# A nanobody against a bacterial FMN reductase-like protein

The target is a bacterial NADPH-dependent FMN reductase-like domain-containing protein.

Target sequence: MNTLILNGSQSSGGSALDSWVGRYGASLERSGADVVEIVRLRDLGIKTCTGCWSCWWATPGLCALHDGMAGLYPKVVAADLVVWAVPLVLGAQNALTKKAQDRMIPLLHPYIELVSGESHHRRRYARYPDLALVVEPGLEDGERDVATVRRLFERFALNCRSRLSFFATTSMDPKEAADETRSA

Starting nanobody, numbered sequentially along the chain: QVQLQESGGGLVQPGGSLRLSCAASGRDFRIDAMSWFRQAPGKEREFVATATSSGRRTFYADSVQGRFTVSRDNAKNTVYLQMNSLKPEDTAVYYCAIGIFSGRYRIYDYWGQGTQVTVSS

Computed backbone of the complex, before any changes:
Amino acid sequence: MNTLILNGSQSSGGSALDSWVGRYGASLERSGADVVEIVRLRDLGIKTCTGCWSCWWATPGLCALHDGMAGLYPKVVAADLVVWAVPLVLGAQNALTKKAQDRMIPLLHPYIELVSGESHHRRRYARYPDLALVVEPGLEDGERDVATVRRLFERFALNCRSRLSFFATTSMDPKEAADETRSA
Amino acid sequence: QVQLQESGGGLVQPGGSLRLSCAASGRDFRIDAMSWFRQAPGKEREFVATATSSGRRTFYADSVQGRFTVSRDNAKNTVYLQMNSLKPEDTAVYYCAIGIFSGRYRIYDYWGQGTQVTVSS
């Protein structure tokens, strides 16, 4: 099983999310023939999507912006599972993970179809990975904030003609989270 | 539209057993925890048991540990509560609830209507 973990922490130098993600990834690898790759989104120099539409029309599947996202797209397409590790800021996903999500447009086809009664883009590729979400709540983030972000990621997964196959918060032990991920 | 329907309640003598079921419909609940709560007359609703999304991990209130067993069948979207060695103190309306059970985060968006369990001689 090929698992890609997108570490959304903006903090350098030993963030709690960095540690949690490292332990989670190690636990997944110890459990079998799993291949785990951790990508720190903060290292990619992700530029904000300009809405230029080049990835749909002029250079299908390729963004006009030149940054580390270009190297990420093939890894996402090749994965069996993509885990989004998302810090919350003031009750919402942080800016870094939101930028990365918005930059996933090249993976989608411009045409729209109904999936489970909702409008979604057609798949550009034959297969898309399952998604997982791990949320790191801040001190002031409540239960409703956590639930809201989960619902938004459920919708994001449907846009990719995929499913959210696992959800956790970082208050869960990383080894327990790894065990639940494999059972999904 | 999400619906949760409990069944299996009833009257039983002390020391007896009951098995509660809660069938869920209206969406896929494979990533949700399925839990049981109860409310005795004049008391606040209290946690009883939960099965995590996989069903491989279970958690129980101290008052029922060793006597009750929670399980789930994800193919049927159904959670069960096997209640053994019942005591008069177990008399309550039992509710199923579905939501998030992750570390300290316990968030239940969906609740059943409840089924009465009465333990009395």

All structures and binding outcomes here are computed predictions, not measurements.

## CDR3 and the target's Phe167–Met172 stretch

Round 1 tests I100N. In the starting template, the binder's Ile100 rests against the target's Ala147, Arg150 and Phe167. Following I100N, the binder is predicted to bind much more weakly. No reliable pose emerges, but a polar amide probably suits this largely nonpolar patch poorly.

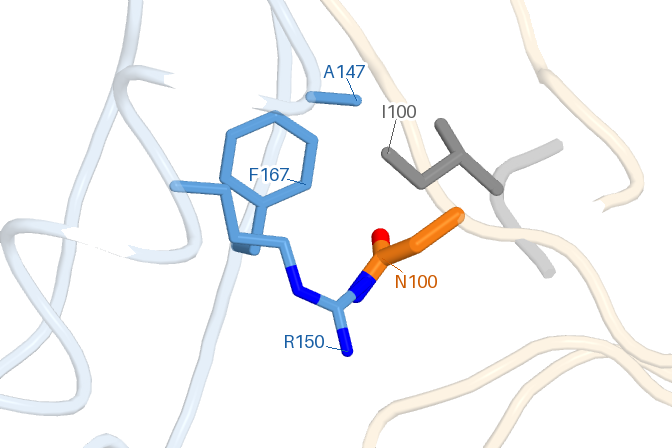
I100N overlaid on the template's pose near Ala147, Arg150 and Phe167, with the old side chain gray, the new one orange and target residues blue. Here and below, any dashes link polar atoms that lie close in one sampled model; the description keeps to bonds found in a majority of the models.

Round 2 makes G103N, where the binder's glycine grazes the target's Ser171 and Met172. The computed result is far weaker binding, with no trustworthy placement. Glycine can adopt backbone angles that other residues find costly, and this loop may need them.

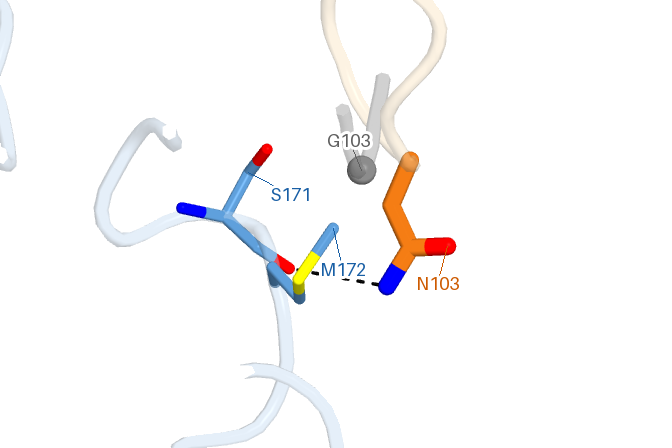
G103N beside the target's Ser171 and Met172.

## CDR2 and the acidic helix

Round 3 tries R57H. The binder's Arg57 lies against the target's Glu176 and forms salt bridges with Asp179 and Glu180. Introduced into the binder, R57H improves predicted affinity, and the variant becomes the template.

His57 packs against Glu176 and Asp179 and hydrogen-bonds to Glu180. Elsewhere, the binder's Ser53 gains a hydrogen bond to Glu180, and its Ser102 packs against the target's Thr169. Exposed salt bridges often contribute little, so a compact ring that lets the loop settle may be worth more.

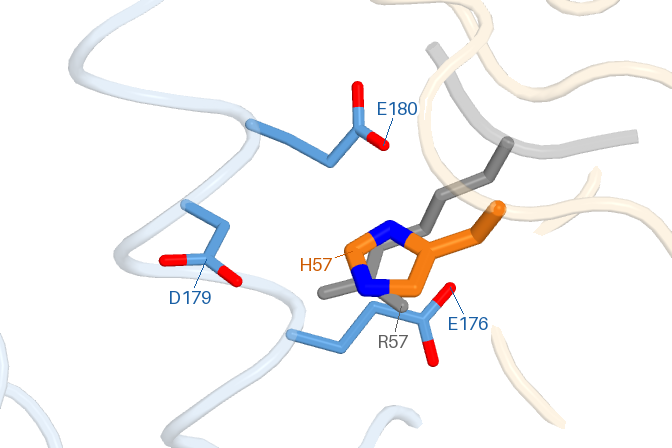
R57H with the target's Glu176, Asp179 and Glu180.

## The tip of CDR3

Round 4 tests R104H. The binder's Arg104 hydrogen-bonds through its backbone to the target's Ser171. The bottom line is much poorer predicted binding, with the pose left uncertain. Histidine has the same backbone atoms, so that contact does not explain the loss.

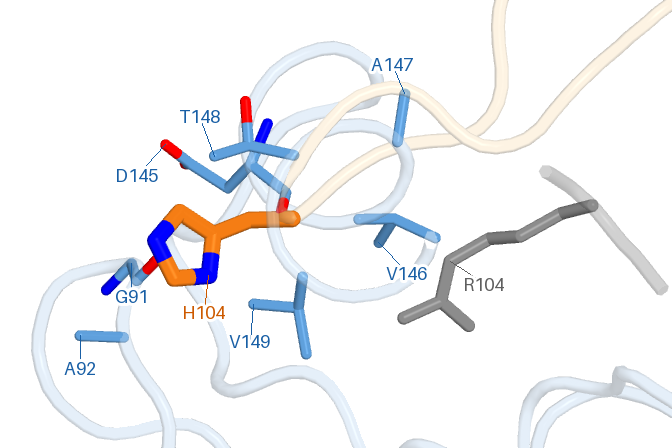
R104H overlaid on the template's pose, with the target's Gly91, Ala92 and Asp145 through Val149.

Round 5 makes G103L at the binder glycine that brushes the target's Ser171 and Met172. As a variant of the template, this is predicted to be a far weaker binder, without a dependable pose. A nonpolar side chain does no better than a polar one, suggesting a problem of space or backbone shape.

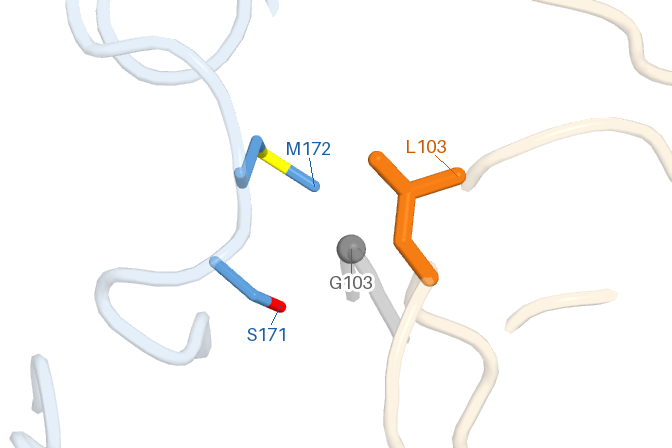
G103L near the target's Ser171 and Met172.

Round 6 replaces the same lightly touching glycine through G103Y. Tyrosine here sharply weakens modelled binding and leaves the placement unresolved. With amide, aliphatic and aromatic replacements faring alike, the loop likely depends on glycine's smallness or flexibility.

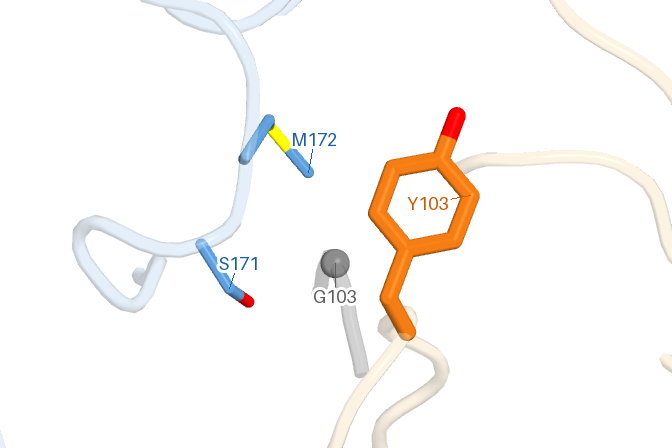
G103Y next to the target's Ser171 and Met172.

## Around the target's Glu180 and Ala147

Round 7 tries S53A, removing the hydroxyl from a binder serine that hydrogen-bonds to the target's Glu180. Following this mutation, predicted binding is much weaker, and no convincing complex forms. The lost bond is one candidate cause, but a change in the loop's preferred shape could matter instead.

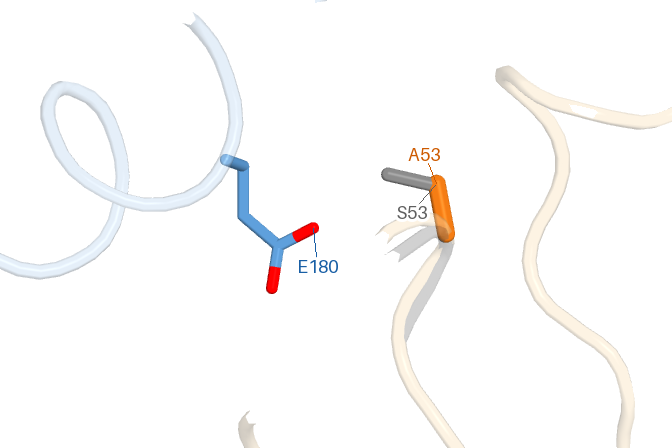
S53A overlaid on the template's pose beside the target's Glu180.

Round 8 combines S54T/I100Y. The binder's Ser54 hydrogen-bonds to the target's Glu180 through both backbone and side chain, while Ile100 contacts Ala147, Arg150 and Phe167. The pair is computed to bind far more weakly, with no secure pose. Threonine's extra methyl or tyrosine's bulky ring could crowd its site, but their effects cannot be separated.

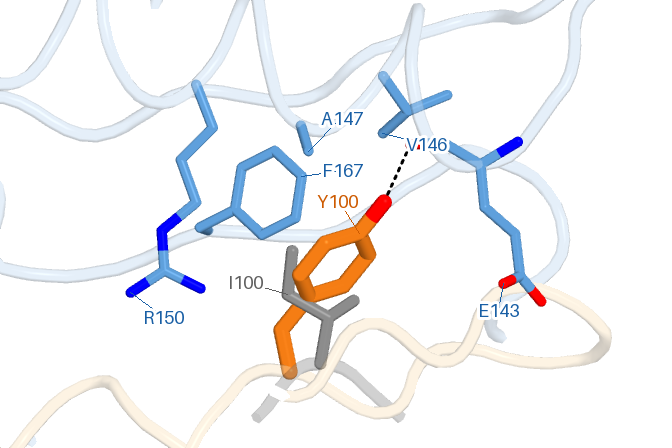
I100Y among the target's Glu143, Val146, Ala147, Arg150 and Phe167.

Round 9 makes I100Q alone, at the same target patch of Ala147, Arg150 and Phe167. Introduced into the binder, it severely compromises predicted affinity, and the binding mode is unclear. Like asparagine, glutamine is polar, which supports the inference that this site favors isoleucine's compact hydrocarbon.

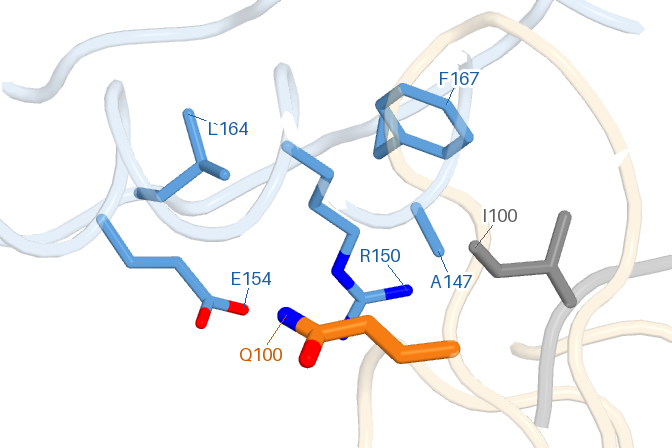
I100Q overlaid on the template's pose, with the target's Ala147, Arg150, Glu154, Leu164 and Phe167.

Round 10 tests R106K, where the binder's arginine only skims the target's Glu143. The upshot is much poorer predicted binding and no credible pose. Lysine keeps the positive charge, and so faint a contact leaves the result unexplained.

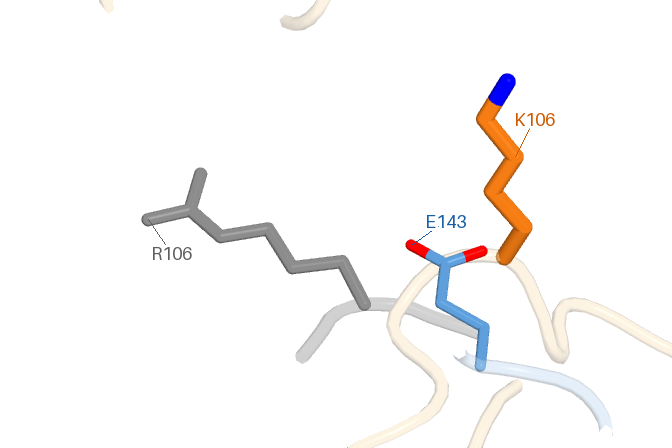
R106K overlaid on the template's pose near the target's Glu143.

## The loops facing Thr169, Arg150 and Glu180

Round 11 pairs S53P/S102A. The binder's Ser53 hydrogen-bonds to the target's Glu180. Its Ser102 packs against Ala168 and Thr169, makes backbone hydrogen bonds to Thr169 and Ser171, and also bonds to Thr169 through its hydroxyl. This variant is predicted to be a stronger binder than the template and replaces it.

Pro53 hardly reaches Glu180, so the serine's bond is dispensable in this combination. Ala102 keeps the backbone bonds and packs against Thr169 and Met172. The binder's Ile31 gains a backbone hydrogen bond to the target's Arg150, and Tyr105 reaches Gly142, while Ile107 loses touch with Val146. Proline may steady CDR2 in a way alanine cannot, and Ala102 may nestle well against methionine, but neither mutation can be credited alone.

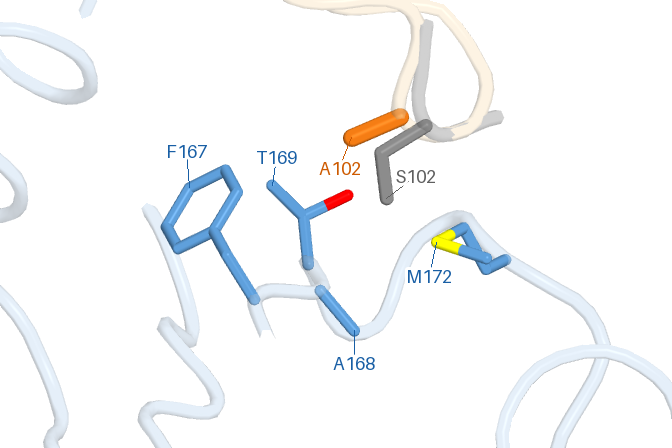
S102A with the target's Phe167, Ala168, Thr169 and Met172.

Round 12 makes A102H. The binder's Ala102 lies against the target's Thr169 and Met172, with backbone bonds to Thr169 and Ser171. Histidine greatly weakens predicted binding, leaving no well-defined pose. Serine and alanine both fit here, so the ring is probably too large for such a close backbone approach.

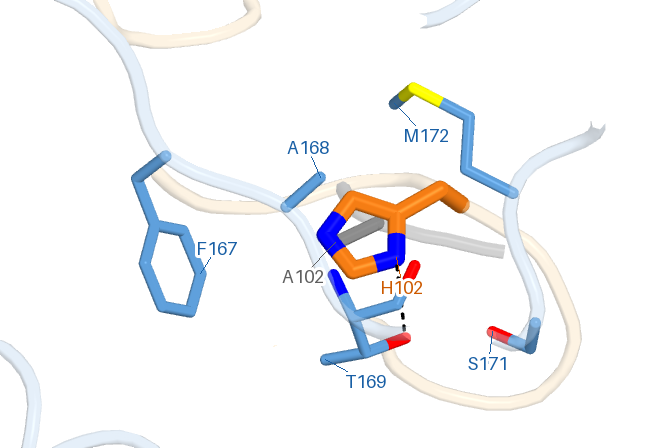
A102H against the target's Phe167, Ala168, Thr169, Ser171 and Met172.

Round 13 combines R27K/P53L. In the template, the binder's Arg27 in CDR1 sits near the target's similarly charged Arg150, and Pro53 makes only glancing contact with Glu180. Following these mutations, the binder is expected to bind much more weakly, and its position is uncertain. Lysine retains the like charge and leucine gives up proline's backbone restraint, but which change matters is unknown.

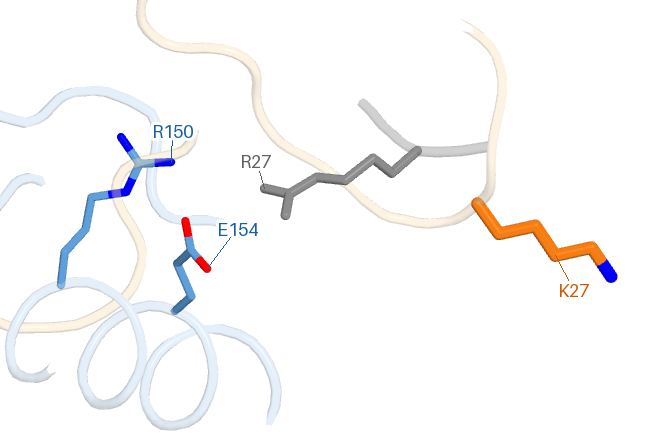
R27K overlaid on the template's pose, with the target's Arg150 and Glu154.

Round 14 tries A102P, at the binder alanine whose backbone bonds to the target's Thr169 and Ser171. The calculation gives far weaker binding and no reliable arrangement. Proline lacks a backbone NH and restricts the chain's angles, either of which could disrupt that pairing.

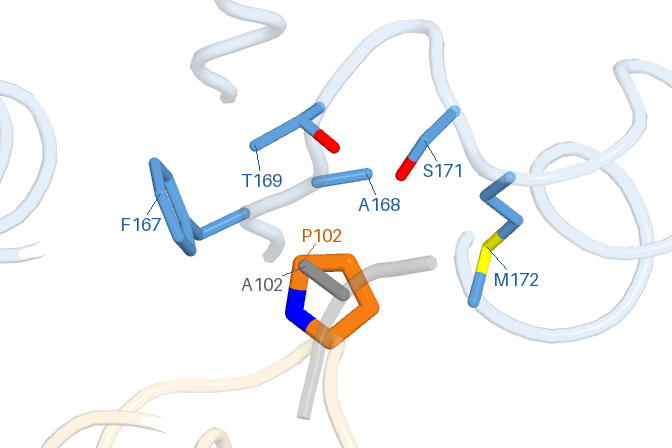
A102P alongside the target's Phe167, Ala168, Thr169, Ser171 and Met172.

Round 15 tests S54Y/R56V. The binder's Ser54 hydrogen-bonds to the target's Glu180, and its Arg56 lies close to the target's Arg182, another positive charge. Together, the mutations badly compromise predicted affinity, and the pose is in doubt. Valine removes a possible repulsion, while tyrosine may be too long to reproduce serine's bond, though neither effect is isolated.

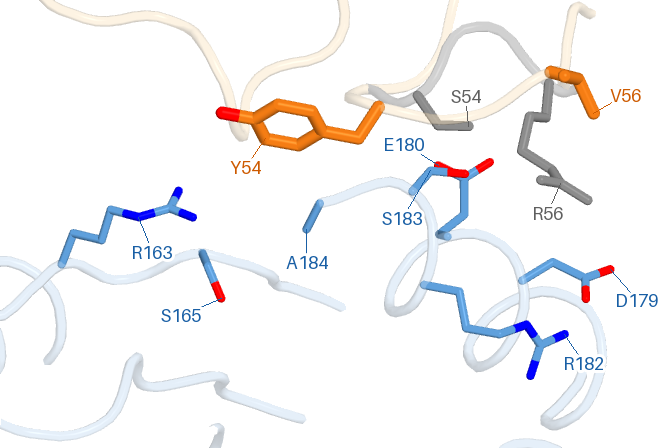
S54Y/R56V with the target's Arg163, Ser165, Asp179, Glu180, Arg182, Ser183 and Ala184.

Round 16 makes S54G alone, stripping the side chain from that partner of the target's Glu180. The prediction comes down to much poorer binding, with no settled pose. Glycine loses the hydroxyl and may loosen the loop. Since the threonine and tyrosine variants also lost ground, albeit with other mutations, serine's particular size and geometry may both count.

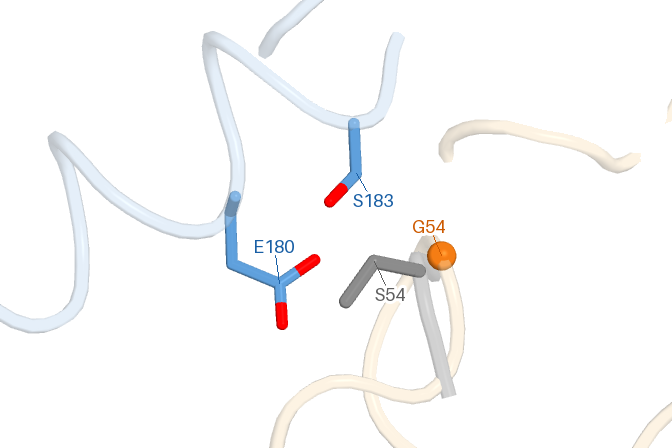
S54G overlaid on the template's pose, with the target's Glu180 and Ser183.

## CDR3 along the Glu143–Arg151 helix

Round 17 tests I107H. The binder's Ile107 rests on the target's Glu143. As a variant of the template, I107H is predicted to be a stronger binder, and it is kept.

His107 packs against Ala147 instead, and the binder's Asp109 regains a salt bridge to the target's Arg151 that the starting design had. A polar ring may suit this charged helix face better than isoleucine, while still covering the alanine.

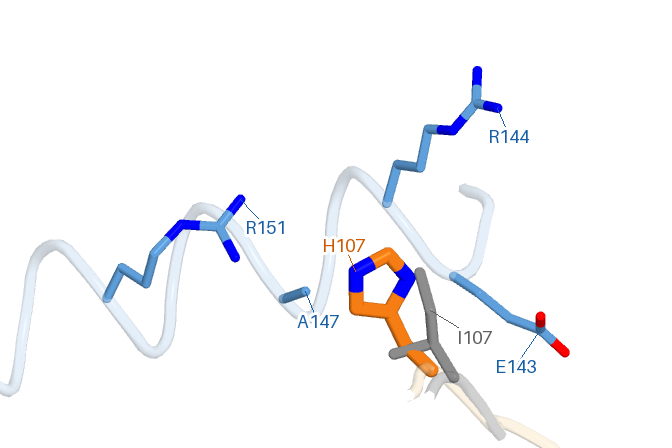
I107H among the target's Glu143, Arg144, Ala147 and Arg151.

## The whole interface

The best design overall is the round 17 variant, carrying S53P/R57H/S102A/I107H. It is predicted to bind far better than the starting nanobody, and its interface is modelled with confidence.

Final sequence: QVQLQESGGGLVQPGGSLRLSCAASGRDFRIDAMSWFRQAPGKEREFVATATPSGRHTFYADSVQGRFTVSRDNAKNTVYLQMNSLKPEDTAVYYCAIGIFAGRYRHYDYWGQGTQVTVSS

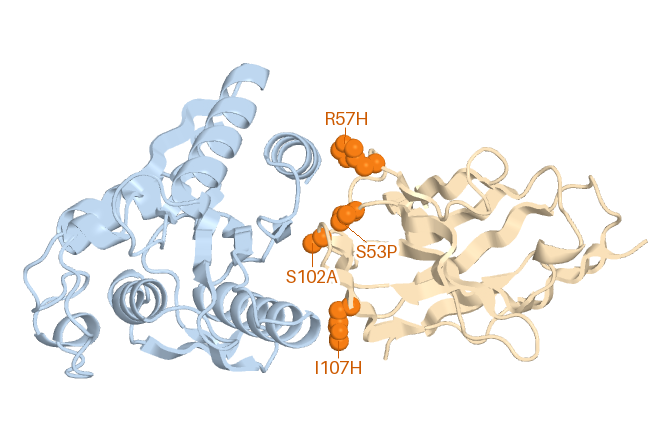
The final complex, with the target pale blue, the binder pale orange and side chains that differ from the start as orange spheres.

The predictions favor a CDR3 that fits closely against the target's Phe167–Met172 stretch. That means nonpolar isoleucine at binder position 100, a small residue with a free backbone NH at 102, and glycine at 103. Histidine is favored at 107, over the target's Ala147. Arg104 and Arg106 are best retained, although their backbone contacts do not explain why.

At the target's acidic helix, the predictions favor compact hydrogen-bonding partners for Glu180, namely the binder's Ser54 and His57, with Pro53 accepted in combination with Ala102.

Other binder residues support the modelled interface but were never mutated. Ile31 and Tyr105 provide broad packing, Thr52 bonds to the target's Glu180, and Asp32 and Asp109 pair with its Arg150 and Arg151.

The predictions argue against polar amides at binder position 100, bulk or proline at 102, side chains at 103, and trimming Ser54 to glycine. They also caution against assuming that a swap is harmless because it keeps the charge or alters a residue with little target contact.